Nanobody variants against an ABM domain-containing protein from Sphingobium

The starting design is a nanobody that meets its target, an ABM domain-containing protein from Sphingobium, mainly through its CDR2 loop, with some help from CDR1. All structures and binding effects here come from computation rather than measurement.

Target sequence: MSALSGRRIAGDHFVIYVRFTLNPGMREAYLALVKPVLEGIASDPLCKTTIVHTDDENPDDIVLYEIWEGTRERFMREETVKPYRADYARTLPSLLAKPAEAHWLRPTAEWYSAMLPTDGPA

Starting nanobody: QVQLVETGGGLVQPGGSLRLSCTASGFTSSFSAMTWYRQAPGKQRELVAVILVVLGLTNYTDSVRGRFTISRDNTKNMVYLQMNSLKPEDTAVYYCNVGGSDSWGQGTQVTVSS

The two are predicted to dock like this:
């Protein structure tokens, strides 16, 4: 698609994509476990968005899509040690049926529907 | 309270391989990352590789990317560094660390010499 010229992403961002495959029946346990982390990152201005997904074809999977500002190195050094992540880091491995599938992604462009106002309706 | 023990170092010829291991014990807090550092004589300790405990994501300093692989045993608090295509400039004492810890082990010496 050499003709694609999407909107440039503002600032320096990276994306964490992760798929967790949970042990059977652990979805609600996972959601309870991650809730304090989601609430904690609300006070971190470097977290731009975090979307938690279920997968219709894989009922024991959870997919997270996280957009962060800054560098991977700063995230790994500073964010991963936040107190609100302590229980998550300790407990999550016991809920997983297999190792997480995770990727560093770099957003390069985004497009929005022409039907969506950029300023929002009044 | 965290105790770190590095093993697997040794003398190896250029182009050779070594696998380092780090055993971490004495945990009373969670750790989100495990890291390998190295320190060559007369130099500051530098980051080599890091792995996020939960996600398994890795990152490397440029001089080792493609040659070194950090990995973790998900059932244990162990981390490994597979070092391939070793060069004389990789000669250093290698240390592991867990995120948020001020504790360091004795390290393990890696010497790459013809």
């Amino acid at each position: 698609m050499s003709a694609l010229s999407g909107r440039r992403i503002a600032g320096d961002h990276f994306v964490i994509y992760v798929r967790f495959t949970l042990n059977p029946g652990m979805r609600e346990a996972y959601l309870a476990l991650v809730k304090p982390v989601l609430e904690g990152i609300a006070s971190d201005p470097l977290c731009k968005t975090t979307i938690v997904h279920t997968d219709d074809e894989n009922p024991d999977d959870i997919v997270l899509y996280e957009i962060w500002e800054g560098t991977r190195e700063r995230f790994m050094r500073e964010e991963t040690v936040k107190p609100y992540r302590a229980d998550y880091a300790r407990t999550l491995p016991s809920l997983l049926a297999k190792p997480a599938e995770a990727h560093w992604l770099r957003p390069t462009a985004e497009w929005y529907s022409a039907m969506l106002p950029t300023d929002g309706p009044a | 309270q965290v105790q770190l023990v590095e093993t697997g170092g040794g003398l190896v010829q250029p182009g050779g391989s070594l696998r380092l291991s780090c055993t971490a014990s004495g945990f009373t807090s969670s750790f989100s990352a495990m890291t390998w550092y190295r320190q060559a004589p007369g130099k500051q300790r530098e980051l080599v590789a890091v792995i996020l405990v939960v996600l398994g994501l890795t990152n490397y300093t440029d001089s080792v990317r493609g040659r070194f692989t950090i990995s973790r045993d998900n059932t244990k608090n162990m981390v490994y560094l597979q070092m391939n295509s070793l060069k004389p400039e990789d000669t250093a004492v290698y240390y592991c660390n867990v995120g948020g810890s001020d504790s360091w082990g004795q390290g393990t010496q890696v010497t790459v010499s013809s």

Numbering runs sequentially along each chain, without an antibody scheme, and every edit is to the nanobody. In CDR2, Val50, Leu52 and Asn59 rest on the target's helical Met76, and Asn59 also hydrogen-bonds to its Glu73. Val54 touches the target's Phe20, Ala89 and Leu92. Along the target's strands, Leu55 meets Val18 and Phe20, Leu57 lies against Ala102, His103 and Trp104, and Thr58 makes a backbone hydrogen bond to Trp104. In CDR1, Ser30 and Ser32 hydrogen-bond to the target's backbone at Ala86 and Thr80, respectively.

Variant 1. Is binding predicted to be tighter or looser after S32Y/L57V? Result: Much looser. No reliable pose emerges, so the new contacts are unknown. Tyrosine may be too bulky to replace CDR1's Ser32 beside the target's Thr80, or valine too short to cover its Trp104 as CDR2's Leu57 does. The starting design remains the best so far.

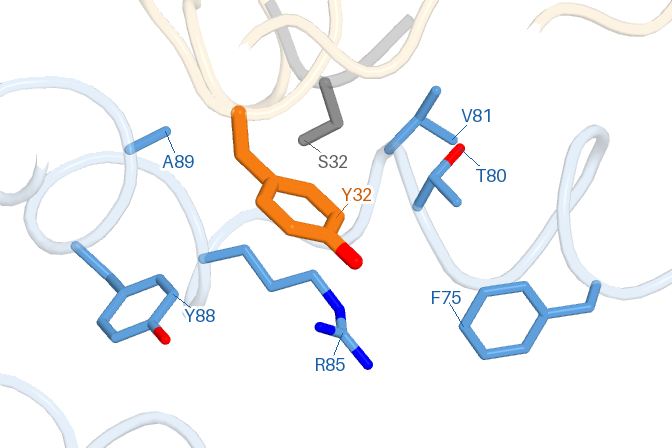
S32Y near the target's Thr80, Arg85 and Ala89, with the old side chain gray, the new one orange and target residues blue. These views use one predicted model apiece and draw its polar contacts as dashes; a bond that most other predictions lack is treated as absent in the text.

Variant 2. Is V50L/I51L, in CDR2, expected to outperform the starting design? Result: No, it is predicted to underperform badly, with no dependable pose. Val50 touches the target's Met76, while Ile51 has no steady target contact. Both edits remove branching next to the backbone, which might unsettle the base of the loop. Neither is kept.

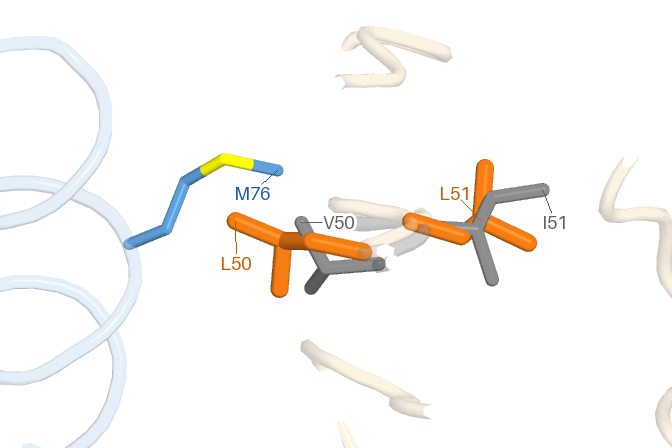
V50L/I51L laid onto the earlier design's pose, beside the target's Met76.

Variant 3. How does S32L/N59F affect predicted binding? Result: Favourably; it improves. Leu32 gives up serine's hydrogen bond but rests on the target's Thr80 and Ala89. Phe59 loses the hydrogen bond to the target's Glu73 and lies against Arg72, Glu73 and Met76. Nearby, Ser30 loses its hydrogen bond, and Val54 leaves the target's Phe20 and Ala89 for Pro93. Nonpolar coverage of the helices seems to outweigh the lost bonds, though neither edit can be credited alone. This becomes the best design so far.

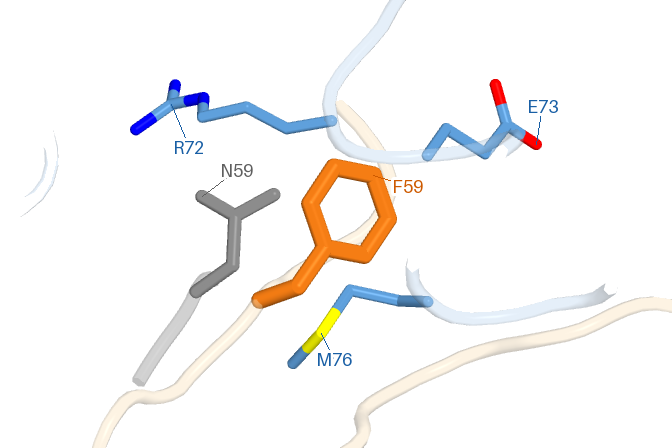
N59F with the target's Arg72, Glu73 and Met76.

Variant 4. Does V50T/F59P help, hurt or leave predicted binding unchanged? Result: It hurts greatly, and the variant cannot be placed with confidence. Both original residues touch the target's Met76. Threonine brings a hydroxyl to that greasy contact, while proline removes the aromatic ring and constrains the backbone. Either could be responsible, and both are dropped.

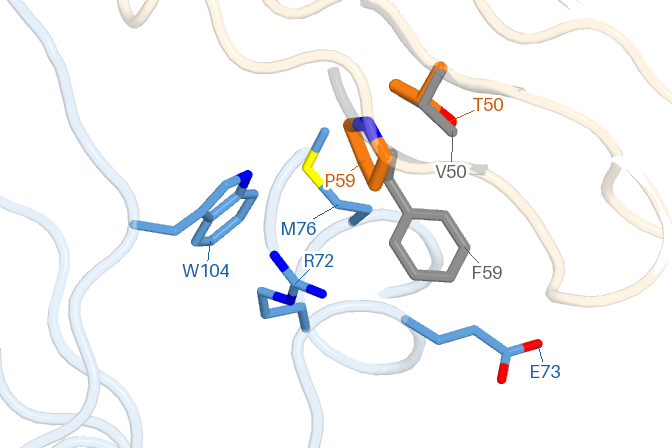
V50T/F59P laid onto the earlier design's pose, near the target's Arg72, Glu73, Met76 and Trp104.

Variant 5. Is modelled binding tighter or looser after F31Y? Result: Neither, really. This CDR1 residue only grazes the target's Ala89 with either ring, so the added hydroxyl apparently has little to gain or disturb. Phe31 stays.

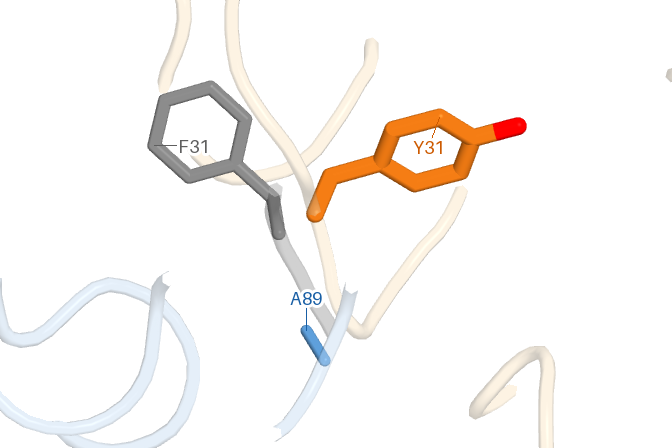
F31Y beside the target's Ala89.

Variant 6. Should V50I outperform the best design so far? Result: Yes, it is predicted to bind better. Like valine, Ile50 rests on the target's Met76. Framework Leu47 now reaches the target's Glu73, while Leu52 loses a contact with Thr80. Isoleucine keeps valine's branching and adds a carbon, which plausibly fills the space beside the methionine more snugly. V50I is carried forward.

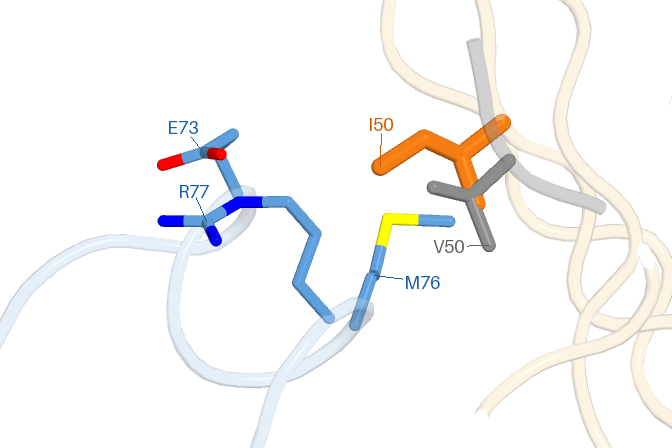
V50I with the target's Glu73, Met76 and Arg77.

Variant 7. What is the computed effect of T58I/F59L on binding? Result: Unfavourable; binding suffers. Ile58 keeps the backbone hydrogen bond to the target's Trp104. Leu59 retains the ring's partners, Glu73 and Met76, and also touches Arg72, while Leu52 regains the target's Thr80. These contacts do not explain the decline, although leucine may cover the helix less well than a flat ring. The edits are discarded.

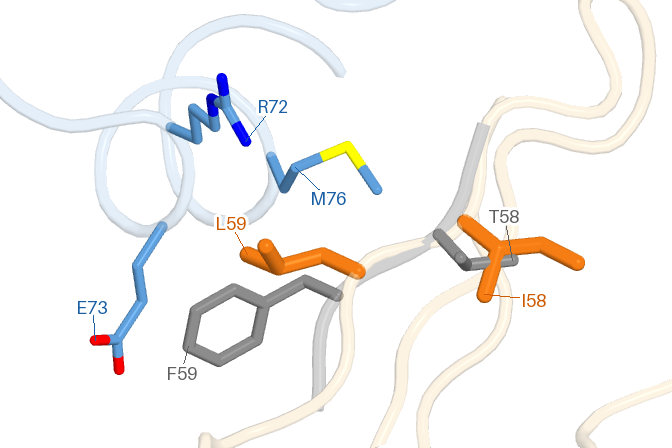
T58I/F59L with the target's Arg72, Glu73 and Met76.

Variant 8. Is L32Q/F59I predicted to help, hurt or be neutral? Result: It hurts. Leu32 lies against the target's Thr80, Arg85 and Ala89, whereas polar Gln32 finds no steady partner. Ile59 keeps the target's Glu73 and Met76 and adds Arg72 and Trp104. The lost CDR1 contact is a likely cause, but removing the ring may also contribute. Leu32 and Phe59 stay.

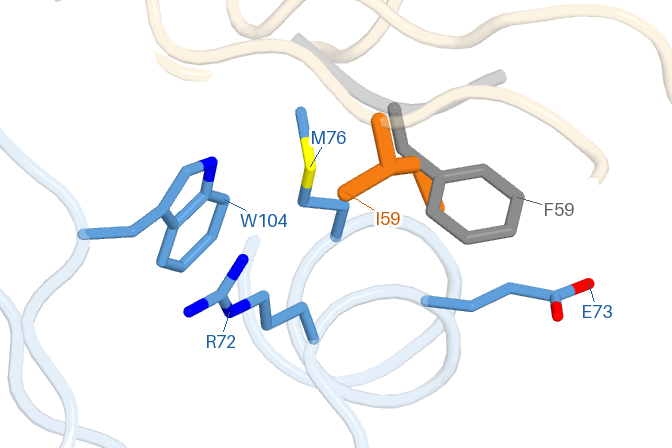
F59I with the target's Arg72, Glu73, Met76 and Trp104.

Variant 9. Is binding expected to tighten or loosen after L52Q? Result: It loosens. In CDR2, Gln52 keeps leucine's contact with the target's Met76 and adds Thr80. Leu32, Val54 and Leu57 also pick up the target's Val81, Ala89 and Met76, respectively. The amide finds no hydrogen bond to the target, so the cost of burying it may outweigh the extra contacts. Leu52 is retained.

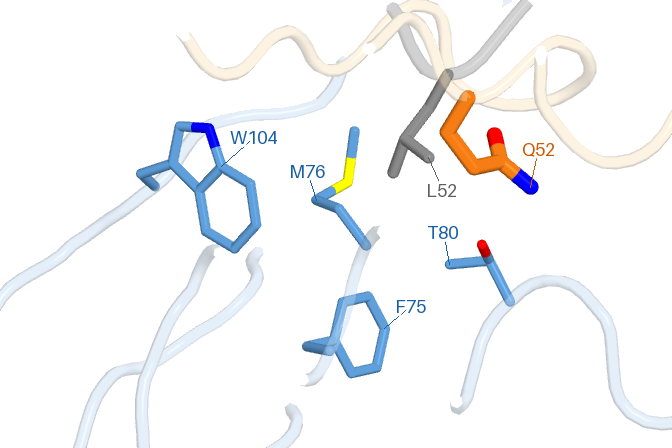
L52Q among the target's Phe75, Met76, Thr80 and Trp104.

Variant 10. Does T28P/L55S outperform the best design so far in the predictions? Result: No, it falls far short. Leu55 presses against Val18 and Phe20 on the target's strands, but Ser55 only brushes Ala100 and Ala102. In CDR1, Pro28 loses threonine's faint contact with the target's Arg90. Uncovering the hydrophobic strand patch is the likelier cause, though proline could also alter CDR1. Neither edit is kept.

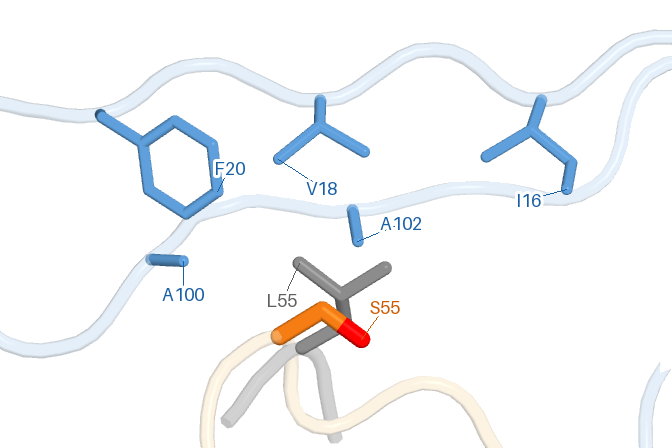
L55S with the target's Ile16, Val18, Phe20, Ala100 and Ala102.

Variant 11. How does I50G/L57Y affect modelled binding? Result: Very unfavourably. With no side chain, Gly50 scarcely reaches the target's Met76. Tyr57 touches and hydrogen-bonds to the target's Trp104, but lets go of Ala102 and His103, and Thr58 loses its backbone hydrogen bond. New contacts from Ser30, Ala33 and Leu52 suggest a shifted fit that does not make up for these losses. Both edits are dropped.

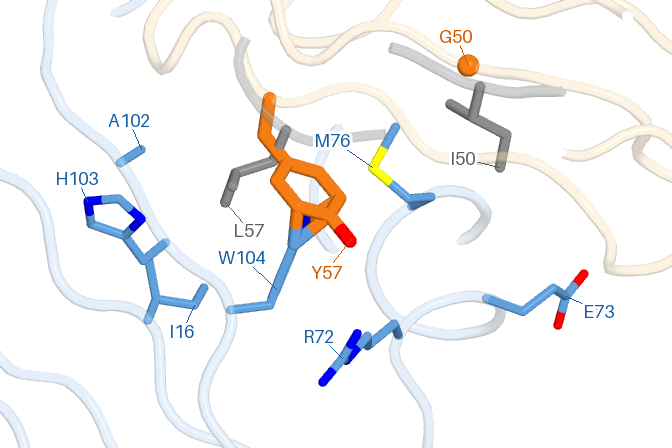
I50G/L57Y with target residues including Met76, Ala102, His103 and Trp104.

Variant 12. Does L52T/G99A help or hurt predicted binding, or do neither? Result: It hurts greatly. Thr52 keeps the target's Met76 and adds Thr80, and in CDR3, Ala99 rests on the target's Val81, which glycine only skims. Other contacts appear too, so contacts alone do not explain the drop. As with glutamine, a polar group at position 52 may be costly, though alanine's share is unknown. The best design so far is unchanged.

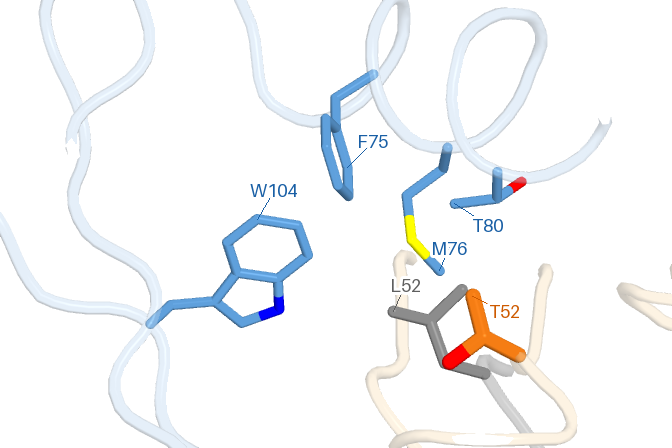
L52T among the target's Phe75, Met76, Thr80 and Trp104.

Variant 13. Is computed binding tighter or looser after V54H/L57H? Result: Far looser, with no trustworthy pose. Val54 touches the target's Leu92, and Leu57 covers its strand from Ala102 to Trp104. Rigid, polar histidine rings probably fit one or both sites less well than aliphatic side chains. The pair is discarded.

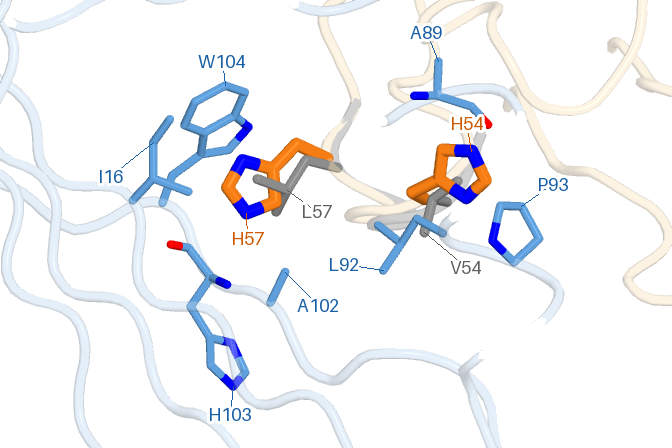
V54H/L57H laid onto the earlier design's pose, near the target's Leu92, Ala102, His103 and Trp104.

Variant 14. Is L57M/F59K expected to outperform the best design so far? Result: No, it is predicted to do far worse, and its pose is uncertain. Methionine is more flexible than the leucine lying on the target's strand. Lysine could in principle pair with the target's Glu73, but it removes the ring from Met76 and puts a positive charge near Arg72. The effects cannot be separated, and neither edit stays.

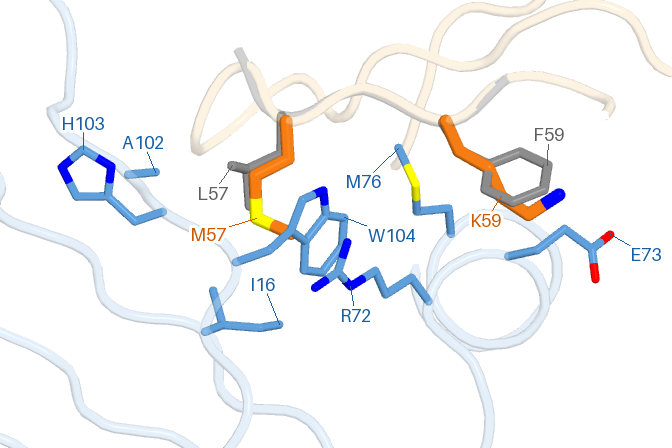
L57M/F59K laid onto the earlier design's pose, near the target's Arg72, Glu73, Met76 and Trp104.

Variant 15. What does L32Y/I50Y do to predicted binding? Result: Binding suffers greatly. Tyr32 keeps the target's Thr80 and Ala89 but loses Arg85. Tyr50 touches the target's Met76 and Trp104 and hydrogen-bonds to the backbone of Arg72, while Phe59 comes off Met76. The large rings may crowd the interface, displacing a useful contact as they make new ones. Leu32 and Ile50 remain.

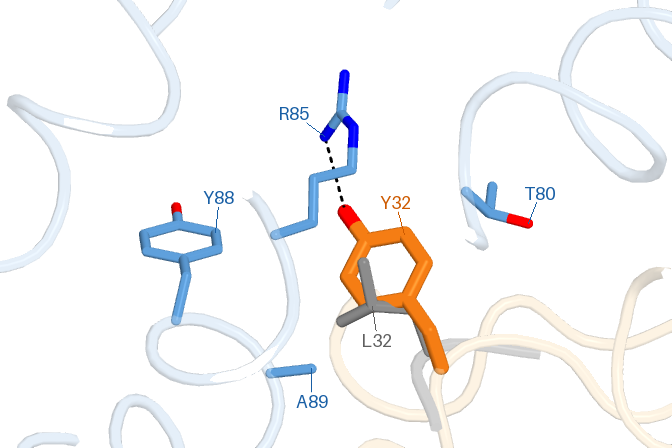
L32Y with the target's Thr80, Arg85, Tyr88 and Ala89.

Variant 16. Is S30G/G99E predicted to help, hurt or be neutral? Result: It helps. In CDR3, Gly99 only skims the target's Val81, whereas Glu99 lies against Arg77 and forms a salt bridge with it. Leu47 also moves from the target's Glu73 to Arg77. Position 30 stays at the fringe, near the target's Ala89 and Arg90. The charge pair is the most plausible source of the gain, although no variant isolates it. Both edits join the best design so far.

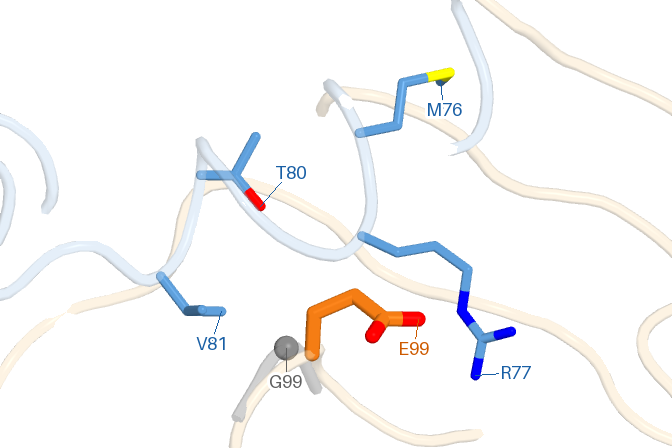
G99E with the target's Met76, Arg77, Thr80 and Val81.

Variant 17. Is modelled binding tighter or looser after L32A? Result: Looser. Ala32 holds none of leucine's contacts with the target's Thr80, Arg85 and Ala89. Val54 also loses the target's Leu92, and Leu47 slips from Arg77 back to Glu73. This single edit suggests that nonpolar character is not enough here, and that the side chain needs leucine's reach. Leu32 is kept.

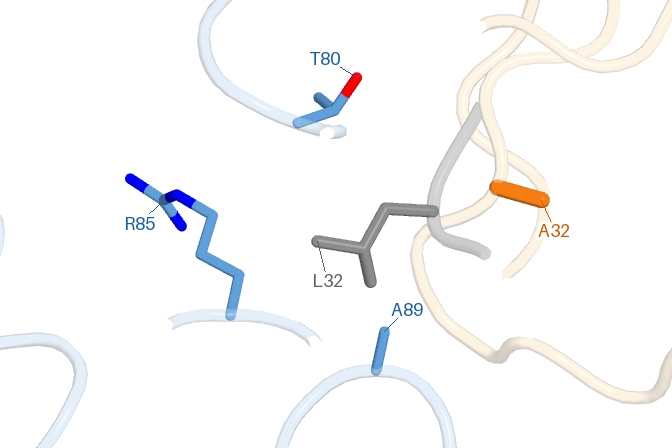
L32A with the target's Thr80, Arg85 and Ala89.

Variant 18. Should I51F outperform the best design so far? Result: No, it is predicted to underperform. Either side chain makes only glancing contact with the target's Met76. Leu47 trades the target's Arg77 for Glu73, which Ile50 now touches too. The effect is probably indirect, with the larger ring altering how CDR2 sits. Ile51 stays.

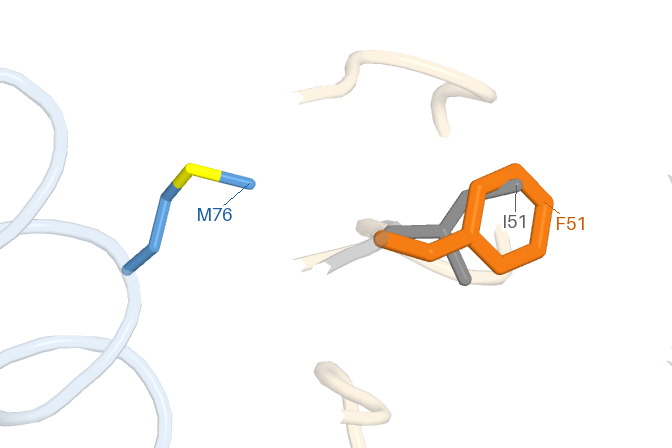
I51F beside the target's Met76.

The best design overall is variant 16, which carries S30G/S32L/V50I/N59F/G99E. It is predicted to bind far better than the starting design, and its interface is modelled with confidence.

Final nanobody: QVQLVETGGGLVQPGGSLRLSCTASGFTSGFLAMTWYRQAPGKQRELVAIILVVLGLTFYTDSVRGRFTISRDNTKNMVYLQMNSLKPEDTAVYYCNVEGSDSWGQGTQVTVSS

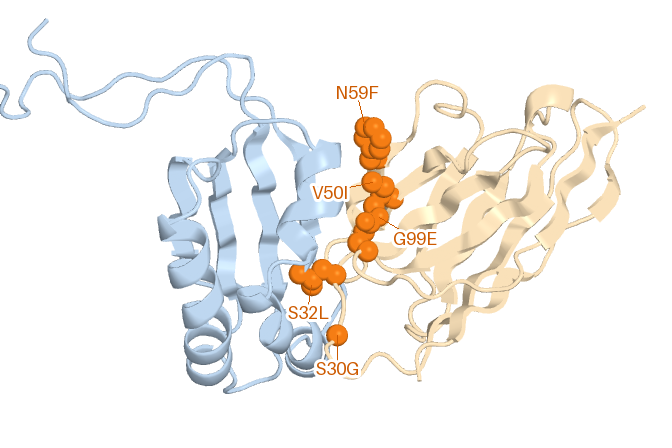
The whole final complex, with the target pale blue, the nanobody pale orange and side chains that differ from the start as orange spheres.

On this target, the predictions favour well-fitted hydrophobic side chains across the helices. The target's Met76 is the hub, covered by the nanobody's Ile50, Leu52 and Phe59. Isoleucine does better than valine at 50, leucine better than glutamine at 52, and every variant replacing Phe59 fares worse, though always alongside another edit. Position 32 favours leucine, long enough to reach the target's Thr80, Arg85 and Ala89. Beside this surface, the target's Arg77 appears to welcome an acidic partner, Glu99, supported by Leu47 and a hydrogen bond from framework Tyr37.

The favoured design also keeps Leu55 on the target's Val18, Phe20 and Ala102, Leu57 along Ala102 to Trp104, Val54 on Leu92, and the backbone hydrogen bond from Thr58 to Trp104. The evidence for these comes from paired edits, so it is less specific.

The predictions argue against polar residues at the hydrophobic contacts, against shrinking positions 32, 50 or 55, and against bulky rings at 32, 50, 51 or 57. They also show that a variant can gain contacts and still be predicted to bind less well, so the fit and chemistry of each side chain are the better guide.